User: The target is an HNH domain-containing protein from Corynebacterium: MGRRKKMPVEVARVVGDRAAGRCEAMVFPVCTGGAEQLHHRKYRSRGGEHTVTNLVFICKACHDWAHAHPKESAEIGLSVHTWQEPGEVPVAYRGRPAVLDDAGGVTYSIMEG

The starting binder is an antibody Fv: VH: QITLKESGPTLVKPTQTLTLTCTFSGFSLSTINVAVSWIRQPPGKALEWLASIYWNDRTANNPSLKSRLTVTKDTSKNQVVLTMTNMDPVDTATYYCARYAMDPDNYEYTAVWGQGTLVTVSS VL: DIQMTQSPSSLSTSVGDRVTITCRASQGISKNVAWYQQKPGKAPKLLIYAASNLASGVASRFSGSGSGTDFTFTISSLQPEDVATYFCQQQYDQHLTFGQGTKLEIK

Co-folded model of the target and the binder:
Amino acid sequence: MGRRKKMPVEVARVVGDRAAGRCEAMVFPVCTGGAEQLHHRKYRSRGGEHTVTNLVFICKACHDWAHAHPKESAEIGLSVHTWQEPGEVPVAYRGRPAVLDDAGGVTYSIMEG
Amino acid sequence: QITLKESGPTLVKPTQTLTLTCTFSGFSLSTINVAVSWIRQPPGKALEWLASIYWNDRTANNPSLKSRLTVTKDTSKNQVVLTMTNMDPVDTATYYCARYAMDPDNYEYTAVWGQGTLVTVSS
Amino acid sequence: DIQMTQSPSSLSTSVGDRVTITCRASQGISKNVAWYQQKPGKAPKLLIYAASNLASGVASRFSGSGSGTDFTFTISSLQPEDVATYFCQQQYDQHLTFGQGTKLEIK
């Protein structure tokens, strides 16, 4: 029963198109710019799925940072808790708080500053 | 044009608390992907990072200086304040503030430094 | 913290020569290195970020390379105005650290 779920082709395509080759996290000052690794915001071990809202395409440096800094990652939505839905949790999307949708849309919070 | 200027006492006695103000113009610390950092350089020696404060109110402090450092900001005044307790003659250095930023559209990294202020700690 | 070990500590060479300075990180830091130039009596100036990207307005004779733990900064043809101390800086986390510097002189 431990069969591994594979990444759906359509999900990978939508996430790839959304990222357009550029890191979607942009963790300052660590970001190096390129989209290199798919990152699950809700970890697979926590029941995270291969969904457009749960995945961000990020550089290796940002990916390493997110795993090394669990508290800060949760604060900016690069990681989410088991009881959270990724599509409802804002993520610091290229430095700006945003909510992701299943169609590859990005809805920003407009804040002073 | 982005500028930063350090101000505060130039002479401090051992054990006293140093308070330095970075006053800047040409940017806001509320702008996404911007930080102001404090860095010092003892005469003739290497640069040492002290602390950073970010647009999202997060701070980072040099762990070797731990509880001696506090960094705060006043976005309305375009100021960042460094407080460093229990000064010692080994803390004599030029103190810089610097703006570090990454452009959200092209990922270009920039750094602009103030001219620095020499702080002498003498008994 | 991540330690940055820079080599050599000083270097004296001639105008037109190729200059190479290296920096080694105490752990893997991907491409997260910046290089700075500090002229006497002045604040540092950013030359290179993300190991190999030239900062805006910086002369093309400056370049950087490397990934992981070993990084190289190069001046392809040394000019008189390049007399300075050069520092590497890691940008892999928010606890920034600098190399100890390389003092570059023209003989």

Where does it sit on the target?

Model: It is modelled around a target loop running from Arg22 to Gly33. Heavy-chain side chains, many of them aromatic, surround target Met26 and Phe28, while the light chain hydrogen-bonds to the loop's backbone and to target Asp64 on a helix. Numbering is sequential along each chain and follows no antibody scheme. All structures are predicted, and every outcome comes from comparing computed interfaces, not from measurement.

User: The first trial is light-chain Gln91His. The glutamine only grazes target Pro29 and Val30. Is predicted binding tighter or looser?

Model: Tighter in the prediction, so the edit is carried forward. The histidine hydrogen-bonds to the backbone of target Pro29, and heavy-chain Tyr109 settles against the same proline. A rigid ring may present its donor more steadily than a flexible glutamine can.

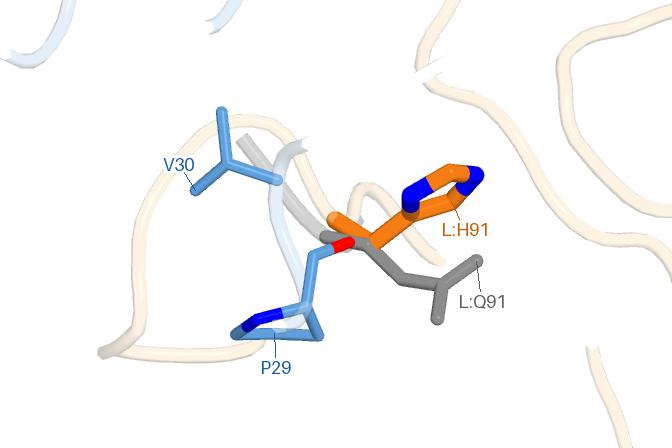
Light-chain Gln91His, with the old side chain in gray, the new one in orange, and target Pro29 and Val30 in blue. In every panel, a dashed line is a polar contact in that particular model; the description keeps to bonds found in a majority of the models.

User: Heavy-chain Asp103 brushes target Met26. How does Asp103Glu compare with the best design so far?

Model: It probably matches it, and the aspartate stays. Glutamate keeps the charge, but its extra length still leaves it at the edge of target Met26. Heavy-chain Asn33 picks up contact with target Phe28, to no evident benefit.

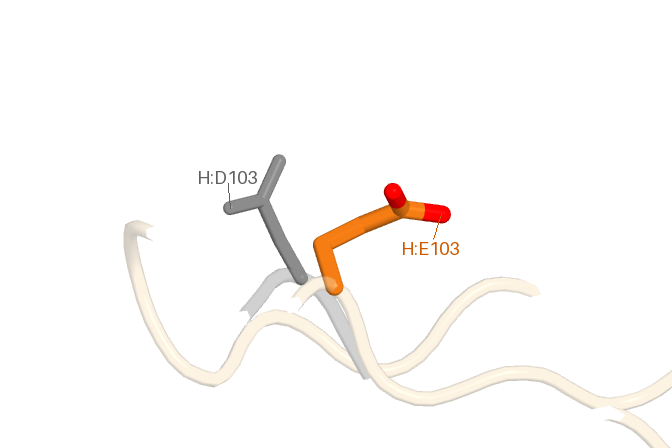
Heavy-chain Asp103Glu, with no target residue close enough to draw.

User: Heavy-chain Asn106 has no consistent contact with the target. Gain, loss or no change from Asn106Thr?

Model: A predicted gain, and it joins light-chain His91 in the best design so far. The threonine's backbone hydrogen-bonds to target Arg22. Heavy-chain Tyr54 gains contact with target Pro29, while heavy-chain Ala35 eases away from target Phe28. Threonine branches close to the main chain, so it may favor a loop shape that offers this backbone bond.

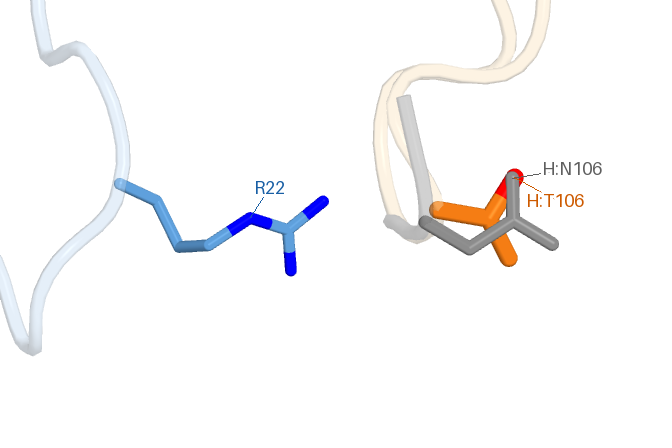
Heavy-chain Asn106Thr beside target Arg22.

User: Light-chain Asp93 lies at the fringe of target Pro29 and Val30. What is the expected effect of Asp93Asn on binding?

Model: None. The asparagine is just as peripheral, which suggests that the charge matters little here. Heavy-chain Tyr107 comes to rest against target Arg94, and heavy-chain Tyr109 loses a hydrogen bond to the backbone of target Cys31. The edit is not kept.

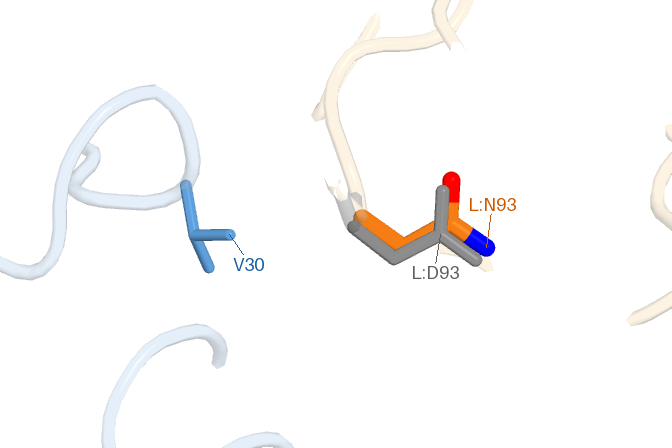
Light-chain Asp93Asn near target Val30.

User: Heavy-chain Tyr109 lies against target Phe28 and Pro29 and hydrogen-bonds to the target backbone at Pro29 and Cys31. Tighter or looser after Tyr109Glu?

Model: Predicted to be far looser. The variant cannot be placed reliably on the target, so its contacts are unknown. Glutamate has neither the ring nor the hydroxyl donor, and its charge is probably unwelcome among nonpolar side chains and backbone carbonyls.

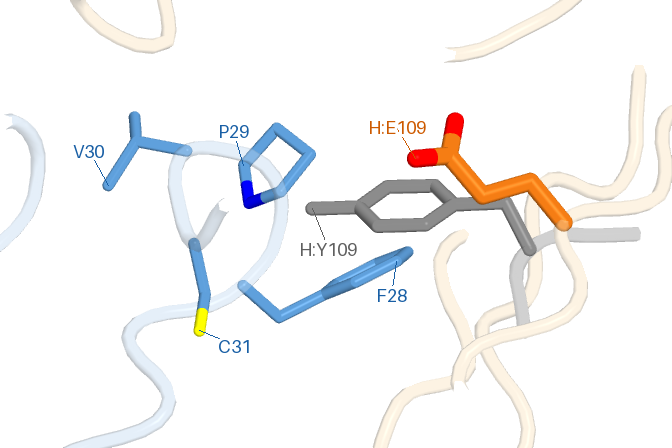
Heavy-chain Tyr109Glu with target Phe28, Pro29, Val30 and Cys31.

User: Evaluate heavy-chain Ala35Trp against the best design so far. The alanine only just reaches target Phe28.

Model: It probably underperforms. Tryptophan does press against target Phe28 and Pro29, but heavy-chain Tyr107 loses its packing with target Cys23 and Cys31, and heavy-chain Tyr109 its hydrogen bond to target Pro29. The added bulk seems to displace neighbors that already fit.

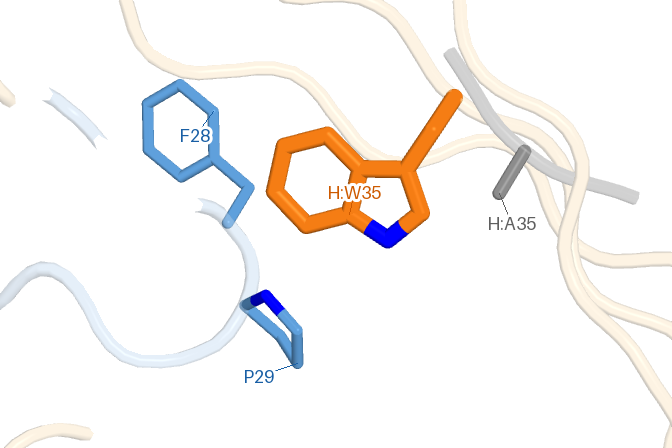
Heavy-chain Ala35Trp next to target Phe28 and Pro29.

User: Heavy-chain Tyr54 rests on target Phe28 and Pro29. Gain, loss or no change from Tyr54Trp?

Model: A large predicted loss. Tryptophan keeps target Phe28 but gives up Pro29. Heavy-chain Thr106, Tyr107 and Tyr109 lose hydrogen bonds to target Arg22, Arg94 and Pro29, respectively. New links to that Arg22, including a salt bridge from heavy-chain Asp105, do not compensate. The larger ring may shift how the whole target loop is seated.

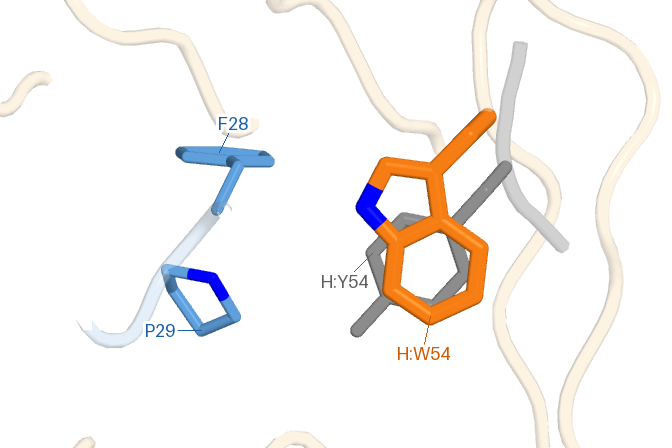
Heavy-chain Tyr54Trp with target Phe28 and Pro29.

User: Heavy-chain Asp105 makes only glancing contact with target Arg22 in the best design so far. What verdict describes the predicted effect of Asp105Ser?

Model: Decline, and a large one. Serine stays at the margin of target Arg22, but heavy-chain Thr106 loses its bond to that arginine. Heavy-chain Tyr54 and Tyr107 also lose packing with target Pro29 and Cys23, respectively. The negative charge may help hold the arginine nearby, or it may steady the binder's loop.

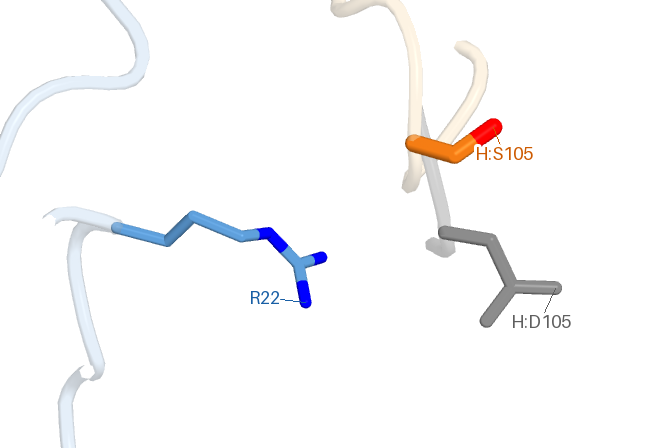
Heavy-chain Asp105Ser near target Arg22.

User: Light-chain Asn32 hydrogen-bonds to the backbone of target Val30. Tighter or looser after Asn32Phe?

Model: Binding is expected to be much looser, and no trustworthy arrangement of the complex emerges. Phenylalanine's side chain cannot supply that hydrogen bond, and it is probably too large for a position so close to the target's main chain.

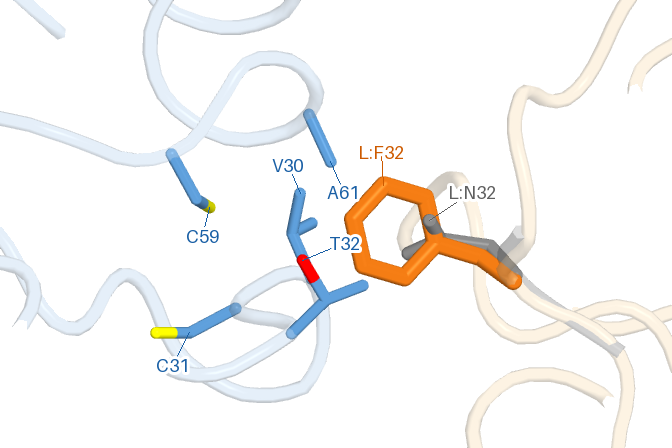
Light-chain Asn32Phe laid onto the earlier design's pose, with target Val30, Cys31, Thr32, Cys59 and Ala61.

User: Heavy-chain Tyr100 sits against target Phe28. How does Tyr100Glu fare against the best design so far?

Model: It probably underperforms by a wide margin. Glutamate still meets target Phe28, as heavy-chain Ala35 now does, but heavy-chain Tyr54 and Tyr109 lose their hold on target Pro29. A carboxylate is likely a poor substitute for a ring in this nonpolar cluster, since shielding a charge from water is costly.

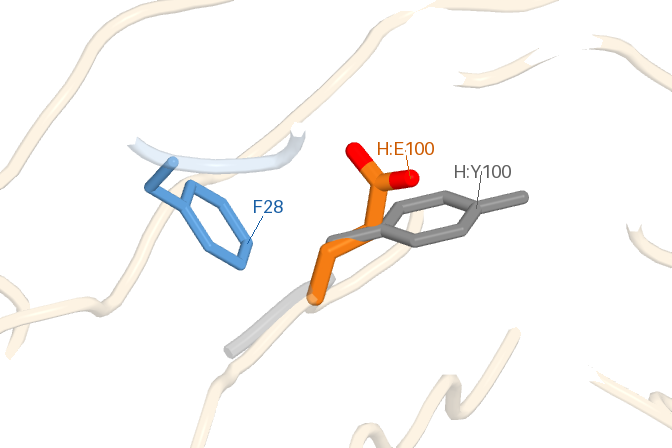
Heavy-chain Tyr100Glu beside target Phe28.

User: Heavy-chain Thr106 bonds to target Arg22 through its backbone. Gain, loss or no change from Thr106Phe?

Model: A large loss is predicted. Phenylalanine finds no lasting partner on the target, and heavy-chain Tyr107 loses its packing with target Cys23 and its hydrogen bond to target Arg94. Neither asparagine nor phenylalanine sustains the backbone bond here, which fits the idea that threonine helps by shaping the loop.

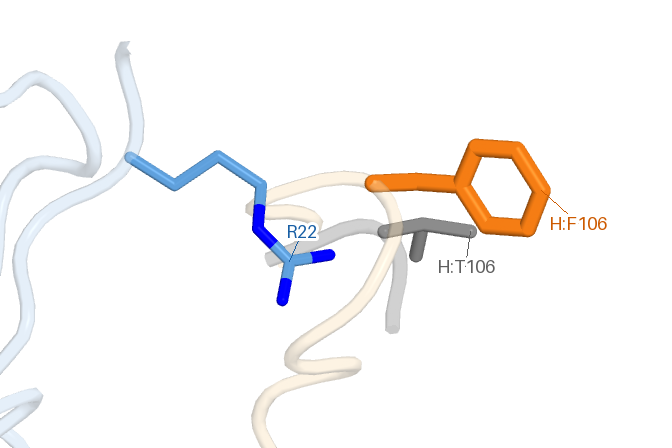
Heavy-chain Thr106Phe with target Arg22.

User: Back to heavy-chain Tyr54, which covers target Phe28 and Pro29. Sum up the computed effect of Tyr54Thr.

Model: Decline. Threonine makes no stable contact with the target and appears too short to span the gap that the ring fills. Heavy-chain Ala35 closes in on target Phe28, but heavy-chain Tyr109 loses its hydrogen bond to target Cys31.

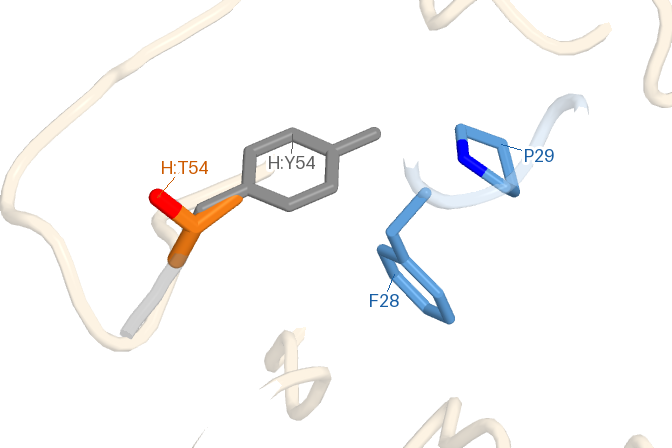
Heavy-chain Tyr54Thr with target Phe28 and Pro29.

User: In the best design so far, heavy-chain Asn33 leans on target Phe28. Tighter or looser after Asn33Ile?

Model: Far looser, by prediction. Isoleucine touches target Met26, Phe28 and Gly95, and heavy-chain Trp55 gains a hydrogen bond to that glycine's backbone. However, heavy-chain Ile32 loses target Gly95, heavy-chain Met102 loses target Met26, and heavy-chain Tyr54 loses target Pro29. The branched side chain may win its contacts at its neighbors' expense.

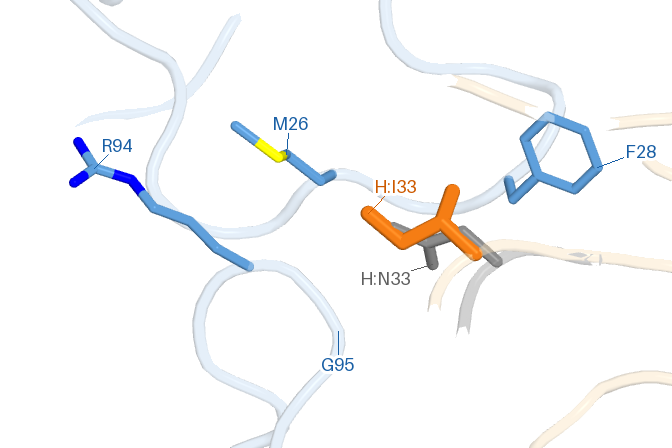
Heavy-chain Asn33Ile among target Met26, Phe28, Arg94 and Gly95.

User: Evaluate heavy-chain Tyr100Ile, another replacement for the ring that adjoins target Phe28.

Model: It probably falls far short of the best design so far. Isoleucine keeps contact with target Phe28, but among other shifts, heavy-chain Tyr54, Met102 and Thr106 let go of target Pro29, Met26 and Arg22, respectively. Taken with the glutamate result, this suggests that the position depends on tyrosine's size and flat shape, and that being nonpolar is not enough.

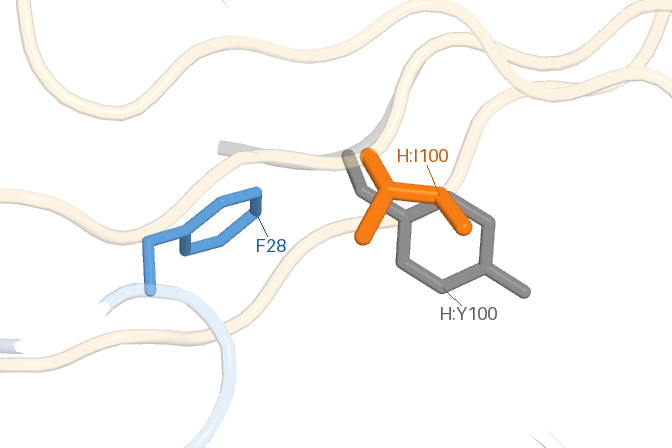
Heavy-chain Tyr100Ile beside target Phe28.

User: Heavy-chain Asp103 has no persistent target contact in the best design so far. Gain, loss or no change from Asp103Met?

Model: A large computed loss. Methionine does not engage the target either, so its own contacts do not explain the result. The backbone bond to target Arg22 moves from heavy-chain Thr106 to Pro104, and heavy-chain Tyr107 loses its bond to target Arg94. Since glutamate is tolerated here, an acidic side chain may help maintain the binder loop's shape.

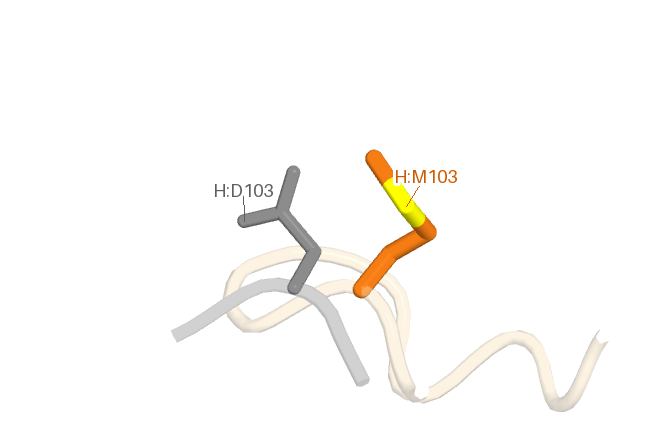
Heavy-chain Asp103Met, with no target residue near enough to show.

User: Heavy-chain Tyr54Pro replaces the tyrosine lying over target Phe28 and Pro29. A verdict on its predicted effect on binding?

Model: Decline. Proline makes no dependable target contact. Heavy-chain Tyr109 loses its bonds to target Pro29 and Cys31, and heavy-chain Thr106 its bond to target Arg22, although light-chain Gln94 gains one to target Trp65. As with threonine, the missing aromatic ring is the likely cause.

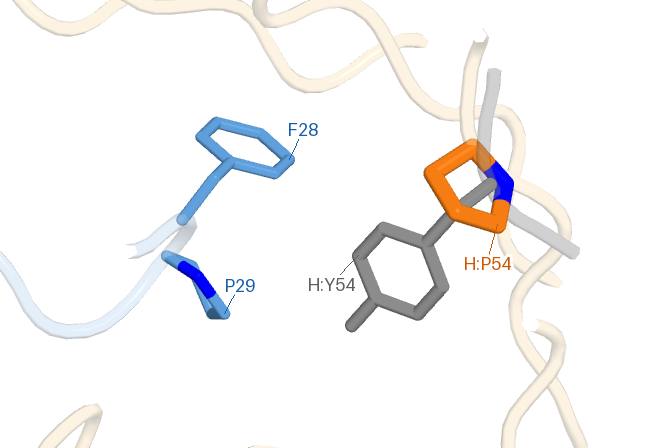
Heavy-chain Tyr54Pro with target Phe28 and Pro29.

User: Heavy-chain Ala60 has no regular partner on the target. Tighter or looser after Ala60Tyr?

Model: Predicted to be tighter, and the edit is kept. Tyrosine lies along target Glu72, on a helix, and hydrogen-bonds to it. Light-chain Gln94 also nestles against target Trp65 and forms a hydrogen bond with it. The long side chain with its polar tip seems to reach a surface that alanine cannot, without crowding the central loop.

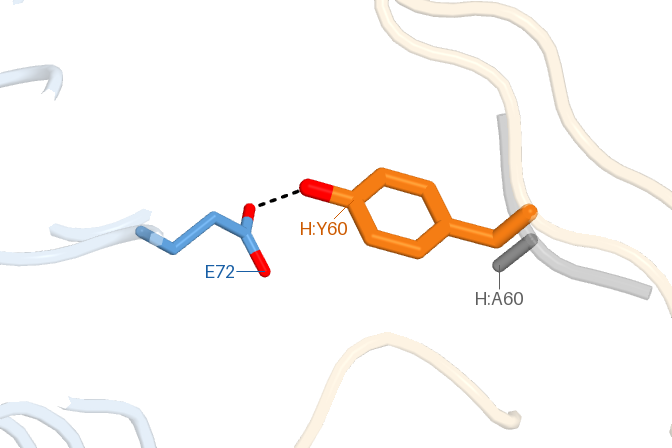
Heavy-chain Ala60Tyr beside target Glu72.

User: Which design is best overall?

Model: The one carrying light-chain Gln91His and heavy-chain Asn106Thr + Ala60Tyr: VH: QITLKESGPTLVKPTQTLTLTCTFSGFSLSTINVAVSWIRQPPGKALEWLASIYWNDRTYNNPSLKSRLTVTKDTSKNQVVLTMTNMDPVDTATYYCARYAMDPDTYEYTAVWGQGTLVTVSS VL: DIQMTQSPSSLSTSVGDRVTITCRASQGISKNVAWYQQKPGKAPKLLIYAASNLASGVASRFSGSGSGTDFTFTISSLQPEDVATYFCQQHYDQHLTFGQGTKLEIK

It is predicted to bind far better than the start, and its interface is modelled with confidence. In this complex, heavy-chain Arg58 also forms salt bridges with target Glu72 and Glu75, and light-chain Lys31 and Ala50 touch target Thr32.

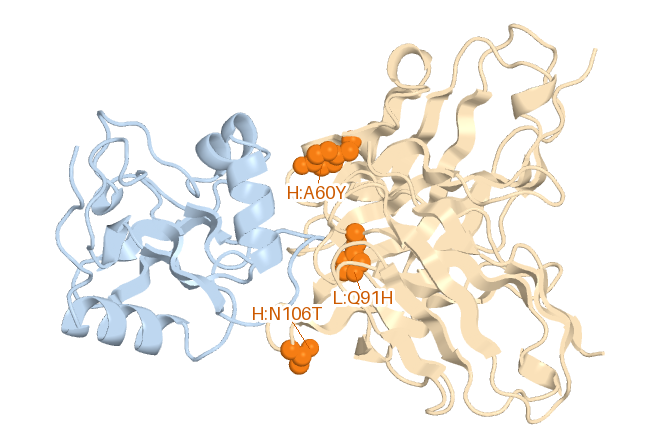
The whole final complex, with the target in pale blue, the binder in pale orange, and the side chains that differ from the start as orange spheres.

User: What does this target want from a binder?

Model: The predictions favor a closely fitted aromatic pocket around target Phe28 and Pro29, with tyrosines at heavy-chain positions 54, 100 and 109. Heavy-chain Trp55, Met102 and Tyr107 also line the target loop, though no trial replaces them. The loop's backbone suits hydrogen-bonding side chains: heavy-chain Tyr109 and light-chain Asn32, His91 and Gln94.

Near target Arg22, the predictions favor a heavy-chain loop with an acidic residue at 103, aspartate at 105 and threonine at 106, even though those side chains hardly engage the target. At the rim, they favor a tyrosine at heavy-chain 60 that reaches target Glu72.

They disfavor shrinking, enlarging or charging the pocket tyrosines where that is tried, putting bulky rings at heavy-chain 35 and 106 or light-chain 32, and placing isoleucine at heavy-chain 33. New contacts appear to help most when they leave the existing hold on the target loop intact.